User: The target is a type II toxin-antitoxin system HigB family toxin from an unclassified Bradyrhizobium.

Target sequence: MRIHGHGLMQKFWTNFPDAEKSLRAWFYEAKAASWNMPAELKAHYRHASILKRGRAVFNICGNKYRLVVHINYDAGIVLIGWLGTHADYDNISAEQI

Starting nanobody, numbered sequentially along the chain: QVQLVESGGGLVQPGGSLRLSCVASGFTFSPYTINWFRQAPGKEREFVAGVQLDVDLTYYADSVKGRFTVSRDDAKNTVYLQMNSLKPEDTGVYYCKRGDDSRGPALWGQGTQVTVSS

In silico complex, binder last:
């Protein structure tokens, strides 16, 4: 996949340094992946949540952080839309981001 | 009753411009993703450009970056593809598609022919 919004990751781990290794691992795995449909993403990341309208939610550092992305499966593009703690995630609507 | 209709195709000289339209009827295409594809004779259909309307995010294939622009008119339920600096390699049938996370049949338009030739 082609990844956009990379600056959000860098900004996030500046404030949460323990996230850096896990976010870098996710980035390289997603960049090397070719997800053509939500089922392929879910097979790769079994604990990811598939949301409507091309959104997906990943767990980072176990249950500590949430990564929300927008995916255009037709274009092979992932846009990083939101990063935060699981507590912050409980206060947003990921389908609205 | 739900459909997408493309228009604005035609014959143009190299270096010319065209604007394609994709009109949705039977649904409001915000908050959907609308993708443009093209297909040259004997080739597979390829992604060209798209927009995720609810977050106003646009995407372009590398072969069209800087030349093509996606725009929208929400009042007309329409997405546009502005194609500038056209090349013979841009020749093909252009389709719009309602892209979503659905695993069911995609919603496609009928296509509009674009021919770039001297």
């Amino acid at each position: 996949m082609r990844i956009h919004g990379h600056g959000l990751m860098q900004k996030f781990w500046t404030n949460f340094p323990d996230a850096e290794k896990s976010l870098r691992a996710w980035f390289y795995e997603a960049k090397a992946a070719s997800w053509n449909m939500p089922a392929e993403l879910k097979a790769h990341y079994r604990h990811a949540s598939i949301l409507k309208r091309g959104r997906a939610v990943f767990n980072i550092c176990g249950n500590k952080y949430r990564l929300v992305v927008h995916i255009n499966y037709d274009a092979g593009i992932v846009l990083i839309g939101w990063l935060g703690t699981h507590a912050d995630y409980d206060n947003i609507s990921a389908e609205q981001i | 009753q739900v459909q997408l209709v493309e228009s604005g195709g035609g014959l143009v000289q190299p270096g010319g411009s065209l604007r394609l339209s994709c009109v949705a009827s039977g649904f409001t295409f915000s908050p959907y993703t609308i993708n443009w594809f093209r297909q040259a004779p004997g080739k597979e259909r390829e992604f060209v450009a798209g927009v995720q309307l609810d977050v106003d995010l646009t995407y372009y294939a590398d072969s069209v970056k800087g030349r093509f622009t996606v725009s929208r008119d929400d009042a007309k339920n329409t997405v546009y593809l502005q194609m500038n600096s056209l090349k013979p390699e841009d020749t093909g049938v252009y389709y719009c598609k309602r892209g979503d996370d659905s695993r069911g049949p995609a919603l496609w338009g009928q296509g509009t022919q674009v021919t770039v030739s001297s």

All structures and effects on binding here are computed predictions, with no experimental test behind them.

What does G99P in the binder's CDR3 do?

Advisor: The modelled interface improves. Gly99 only grazes the target's Asp74, and Pro99 does the same, so the contacts don't explain the gain. Proline restricts the backbone and may steady the loop. This mutant becomes the current lead.

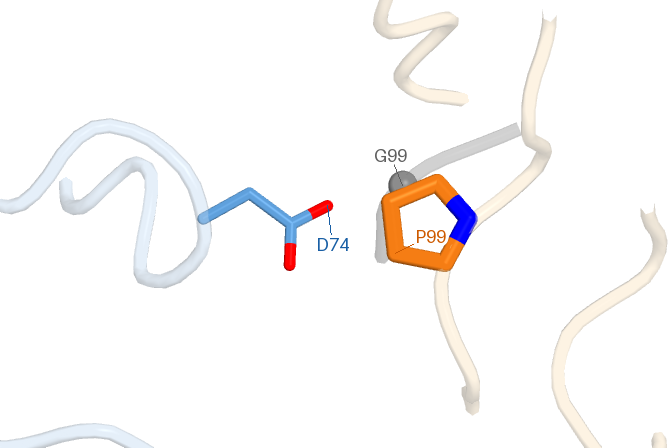
G99P beside target Asp74, with the old side chain in gray, the new one in orange and target residues in blue. Only one of the repeated predictions is pictured each time, with dashes for its possible hydrogen bonds; some don't hold up in repeat predictions, and the text doesn't count them.

User: What about D54S+L57G+S102G, across CDR2 and CDR3?

Advisor: It deteriorates sharply, and the mutant has no reliable predicted pose. In the current lead, Asp54 forms a salt bridge with target Arg55, Leu57 rests against target His70 and Leu79, and Ser102 just brushes target Lys52. Losing the charge and the hydrophobic side chain could both matter, but their effects can't be separated here. The swaps are dropped.

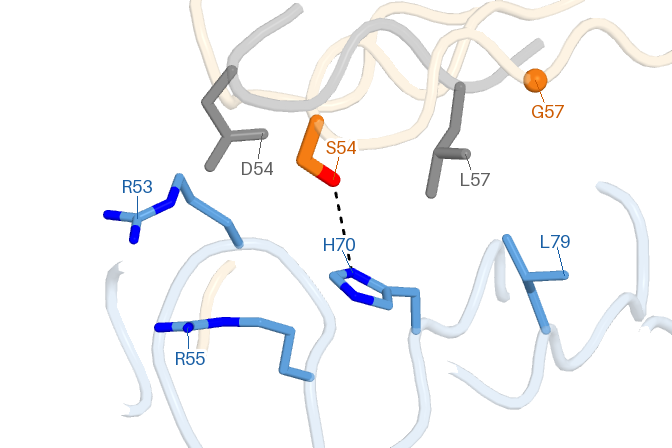
D54S+L57G with target Arg53, Arg55, His70 and Leu79.

User: How does D54W fare on its own?

Advisor: The modelled interface deteriorates severely, leaving no dependable placement for the binder. Tryptophan is bulky and neutral, so it cannot replace the salt bridge from Asp54 to target Arg55. That suggests this spot favors an acidic side chain. The current lead keeps Asp54.

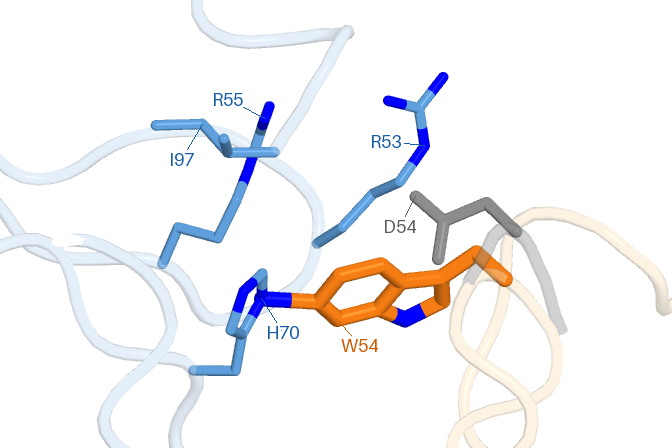
D54W among target Arg53, Arg55, His70 and Ile97.

User: And N35D+Y59F+K97F, with a swap in each CDR?

Advisor: A large deterioration follows, with no convincing pose. In the current lead, Asn35 hydrogen-bonds to target Asn72 and Asp74, Tyr59 lies against target Asn72 and Ile77, and Lys97 forms a salt bridge with that same Asp74. Removing a positive partner while adding a negative neighbor plausibly makes the target's aspartate hard to accommodate, though no single swap can be blamed. None is kept.

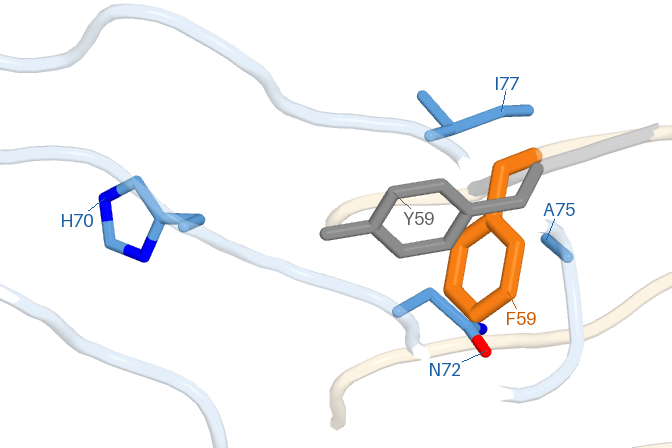
Y59F, overlaid on the earlier design's pose, with target His70, Asn72, Ala75 and Ile77.

User: What happens with D54L+S102L?

Advisor: The modelled interface deteriorates greatly, and the binder's position becomes uncertain. Ser102 has only a glancing contact with target Lys52 to lose, whereas Leu54 gives up the charge that pairs with target Arg55. The result fits a need for an acid at binder position 54, although Leu102 may contribute. The current lead stands.

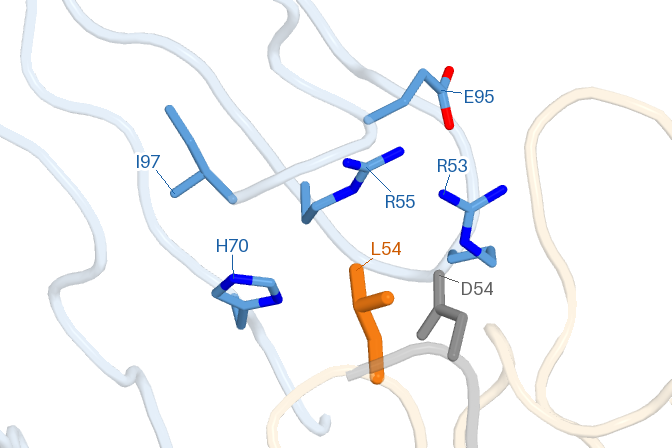
D54L with target Arg53, Arg55, His70, Glu95 and Ile97.

User: What comes of N35L+G50N, in CDR1 and CDR2?

Advisor: This pair makes the modelled interface deteriorate badly, and no trustworthy pose emerges. Leucine's side chain cannot make the hydrogen bonds that Asn35 offers target Asn72 and Asp74. Binder Gly50 has no consistent target contact, but adding a side chain there might crowd its neighbors. Neither swap carries forward.

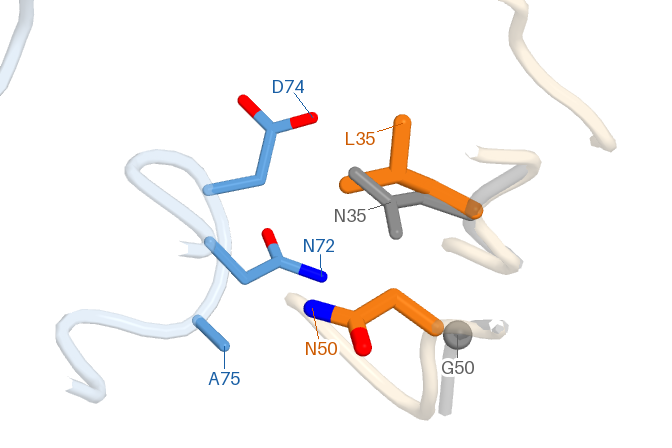
N35L+G50N, placed on the earlier design's pose, near target Asn72, Asp74 and Ala75.

User: What does K97Q do at the base of CDR3?

Advisor: The modelled interface deteriorates steeply, with no settled pose. Lys97 both presses against target Asp74 and forms a salt bridge with it. Glutamine is fairly long and polar but uncharged, so this single swap points to the positive charge as the important feature. Lys97 stays.

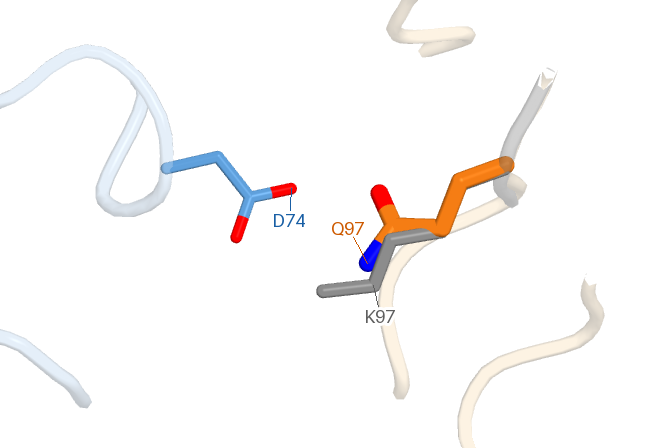
K97Q, superimposed on the earlier design's pose, beside target Asp74.

User: How about N35H?

Advisor: There is a major deterioration, and the mutant cannot be placed with confidence. Histidine can form hydrogen bonds, but its ring is larger than an amide and presents its polar atoms differently. It probably cannot reproduce the fit of Asn35 against target Asn72 and Asp74. The current lead is unchanged.

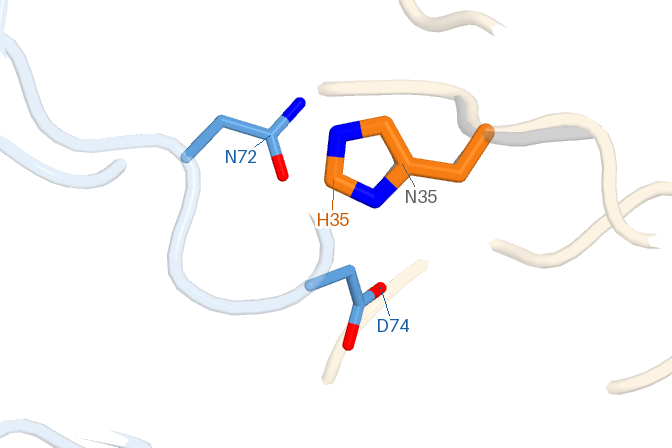
N35H, overlaid on the earlier design's pose, with target Asn72 and Asp74.

User: What is the result of L57F+Y59K+S102R?

Advisor: The modelled interface deteriorates heavily and lacks a reliable pose. The swaps alter Leu57, which sits against target His70 and Leu79, and Tyr59, which covers target Asn72 and Ile77. They also put a positive charge where Ser102 skims target Lys52. Disturbed packing or charge repulsion could be responsible, and the combination says little about any one swap. All are discarded.

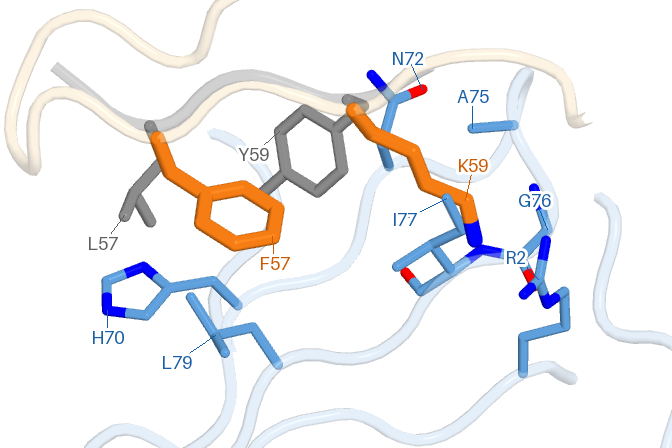
L57F+Y59K, set on the earlier design's pose, with target residues including His70, Asn72, Ile77 and Leu79.

User: And L57Y alone?

Advisor: The modelled interface improves greatly. Where Leu57 leans on target His70 and Leu79, Tyr57 keeps the Leu79 contact and reaches target His4, packing against it and forming a hydrogen bond. A ring tipped with a hydroxyl seems well suited to these strands, where a hydrophobic residue lies near a polar one. The gain comes even though binder Gln52 loses its hydrogen bond to the backbone of target Arg53. The current lead now carries G99P+L57Y.

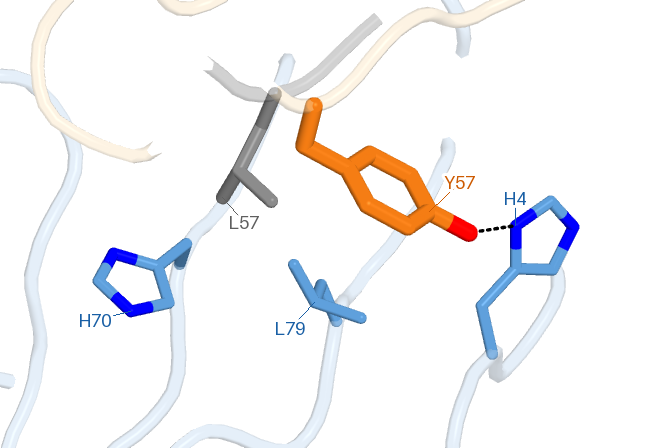
L57Y with target His4, His70 and Leu79.

User: What does Y57K do at that same position?

Advisor: It brings a large deterioration. Lys57 still lies against target Leu79, but the hydrogen bond and packing with target His4 disappear. A flexible, charged chain apparently cannot stand in for the ring and hydroxyl, which supports the value of reaching that histidine. Tyr57 is retained.

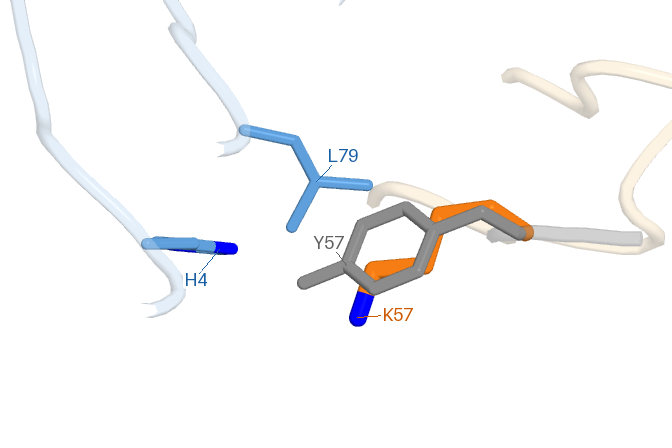
Y57K beside target His4 and Leu79.

User: How does V55Y, also in CDR2, turn out?

Advisor: The modelled interface deteriorates. Val55 makes only faint contact with target Arg55, His70 and Ile97. Tyr55 fits against target His70, Leu79, Gly81 and Ile97, and hydrogen-bonds to the backbone of that isoleucine. These richer contacts don't explain the decline, though fitting in so large a ring may have a cost. The current lead stays as it is.

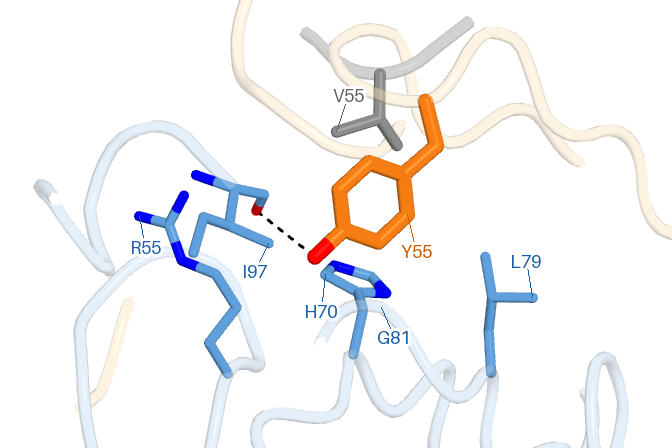
V55Y among target Arg55, His70, Leu79, Gly81 and Ile97.

User: What about N35D by itself?

Advisor: The deterioration is severe, with no credible pose. Aspartate is nearly the same shape as Asn35, but it replaces a hydrogen-bond donor with a negative charge. That likely disrupts the bonding to target Asn72 and Asp74 and repels the latter. Matching the size appears insufficient, and Asn35 remains.

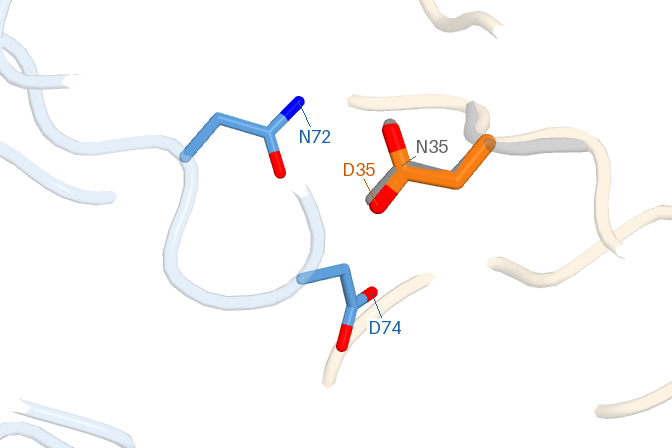
N35D, laid over the earlier design's pose, with target Asn72 and Asp74.

User: What follows from P31A+D54E+Y57I, in CDR1 and CDR2?

Advisor: The modelled interface deteriorates, and the pose shifts. Ala31 only grazes target Arg53, against which Pro31 rests. Asp54 in the current lead forms salt bridges with target Arg53 and Arg55, while Glu54 pairs only with Arg53. Ile57 contacts target His70 and Leu79 but misses His4.

Elsewhere, binder Gln52 trades its contacts with target His70 for a hydrogen bond to the backbone of target Arg53, and binder Tyr59 leaves target Ala75. Keeping an acid at position 54 may help preserve a pose, but the swaps aren't isolated. None is adopted.

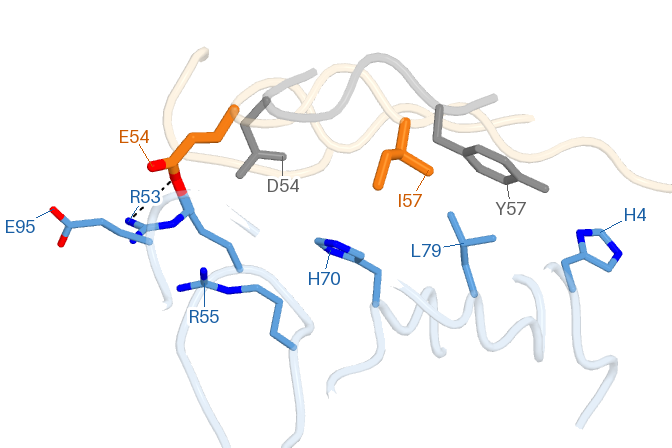
D54E+Y57I with target His4, Arg53, Arg55, His70, Leu79 and Glu95.

User: And N35Y+P99L?

Advisor: With these, the modelled interface deteriorates drastically and no clear pose remains. Tyrosine is probably too large for the place where Asn35 bonds to target Asn72 and Asp74. Pro99 hardly meets that aspartate, but replacing it could also loosen CDR3. The current lead keeps both residues.

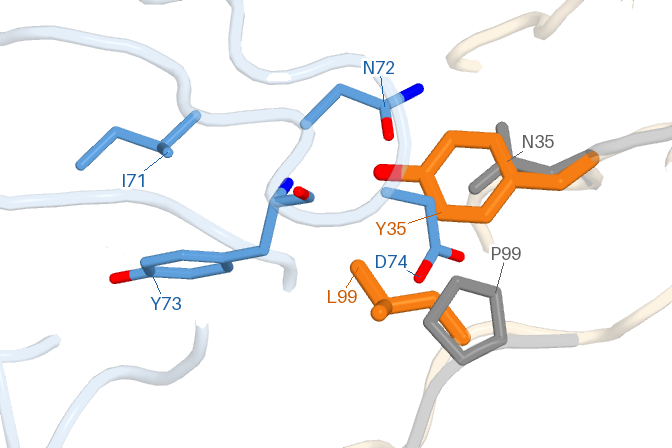
N35Y+P99L, overlaid on the earlier design's pose, with target Ile71, Asn72, Tyr73 and Asp74.

User: What does N35S give?

Advisor: The modelled interface deteriorates sharply, again without a dependable pose. Serine is polar but may be too short to link target Asn72 and Asp74 as Asn35 does. Since smaller, larger and acidic replacements all fare poorly, the position seems to need both the reach and the amide of asparagine, which stays.

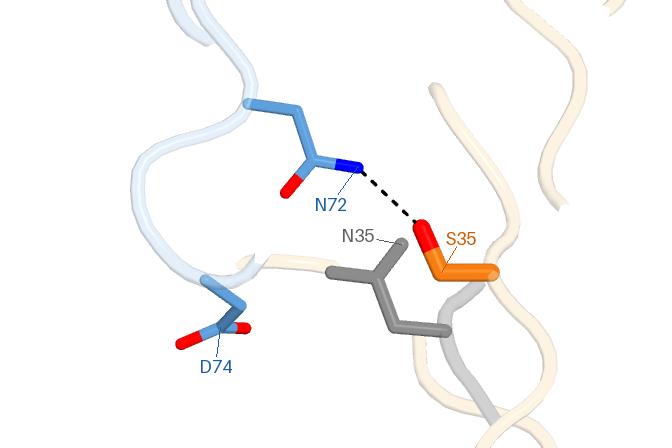
N35S beside target Asn72 and Asp74.

User: How does S102Y+R103D in CDR3 fare?

Advisor: This pair improves the modelled interface. Ser102 lightly touches target Lys52 and Arg103 has no persistent target contact, while neither Tyr102 nor Asp103 holds one, so direct contacts don't account for the gain. Trading a positive charge for a negative one may suit the target's basic Lys52 and Arg53, but neither swap can take the credit alone. Both join the current lead.

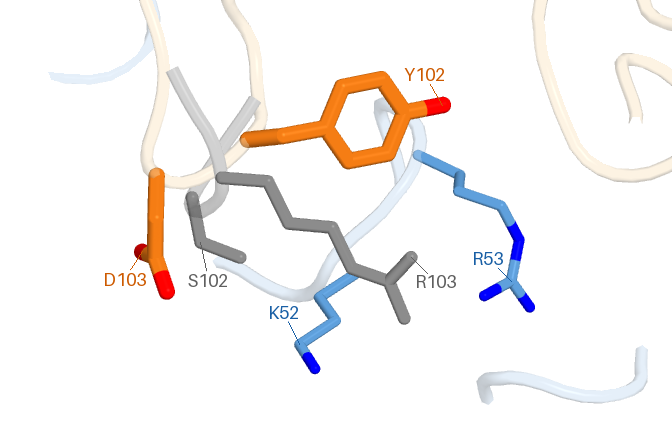
S102Y+R103D with target Lys52 and Arg53.

User: What happens with Y57L+Y59W in CDR2?

Advisor: The modelled interface deteriorates by a wide margin. Leu57 lies against target His70 and Leu79, giving up the tyrosine's hydrogen bond and packing with target His4. Tyr59 covers target Asn72, Ala75 and Ile77, whereas Trp59 loses Ala75 and spreads onto His70, Ile71 and Leu79.

Binder Gln52 gains a hydrogen bond to the backbone of target Arg53 but stops packing against target His70, and the backbone of binder Pro31 loses its hydrogen bond to that arginine. Losing Tyr57 is a likely cause, given the effect of L57Y alone, so tryptophan's own effect is unclear. The current lead holds.

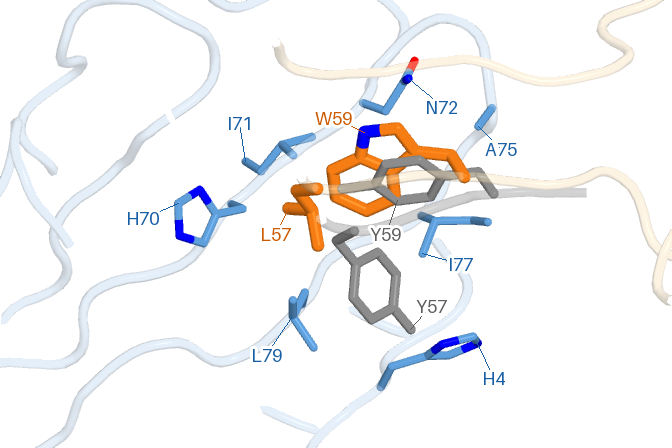
Y57L+Y59W with target residues including His4, His70, Asn72, Ala75, Ile77 and Leu79.

User: What about F29L+V55I+Y102S, spread over the CDRs?

Advisor: The modelled interface improves. Ile55 settles against target His70, which Val55 only brushes, so a modest increase in hydrophobic bulk may suit a spot where tyrosine does not help. Neither Phe29 nor Leu29 steadily contacts the target, and the restored Ser102 grazes target Lys52. Meanwhile, target Arg53 loses its hydrogen bond to the backbone of binder Pro31 and its packing with binder Asp101. The gain belongs to the swaps together, and this mutant becomes the current lead.

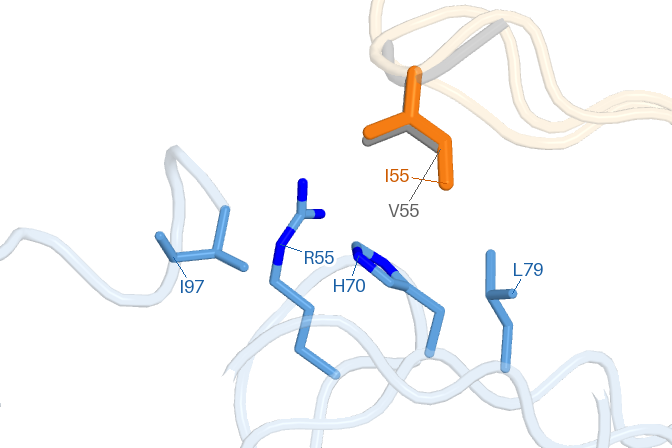
V55I with target Arg55, His70, Leu79 and Ile97.

User: Which design comes out best overall?

Advisor: It is this current lead, which carries F29L+V55I+L57Y+G99P+R103D relative to the start. Its modelled interface is greatly improved, and its pose is predicted with confidence.

Its sequence is: QVQLVESGGGLVQPGGSLRLSCVASGFTLSPYTINWFRQAPGKEREFVAGVQLDIDYTYYADSVKGRFTVSRDDAKNTVYLQMNSLKPEDTGVYYCKRPDDSDGPALWGQGTQVTVSS

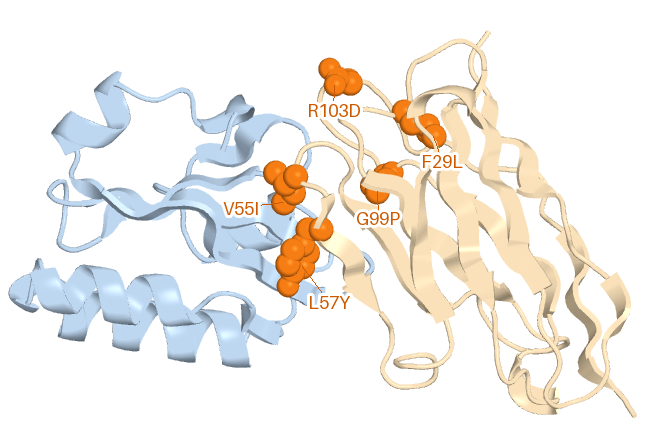
The whole final complex, with the target in pale blue, the binder in pale orange and side chains that differ from the start as orange spheres.

User: What does this target want from a binder?

Advisor: The predictions favor a closely matched setting for the target's loop residue Asp74. Binder Asn35 hydrogen-bonds to it and to target Asn72, binder Lys97 supplies the opposite charge, and the framework's Phe37 and Phe47 pack against it.

Along the target's strands, they favor a tyrosine at binder position 57, reaching target His4 while covering Leu79. Binder Tyr59 lies over target Asn72, Ala75 and Ile77, and a medium-sized hydrophobic residue, Ile55, joins binder Gln52 against target His70. The support for Tyr59 and Ile55 is less direct because it comes from combined swaps.

For the target's basic residues, the predictions favor acidic partners, above all binder Asp54 facing Arg53 and Arg55. The final model also pairs binder Asp103 with target Lys52 and binder Asp62 with target Arg2, though neither pairing is examined alone. Proline is favored at binder position 99, perhaps for loop shape.

The changes to avoid, by these predictions, are replacing the binder's Asn35, removing the charge at 54 or 97, giving up Tyr57 and putting a ring as large as tyrosine at 55, even when it adds contacts.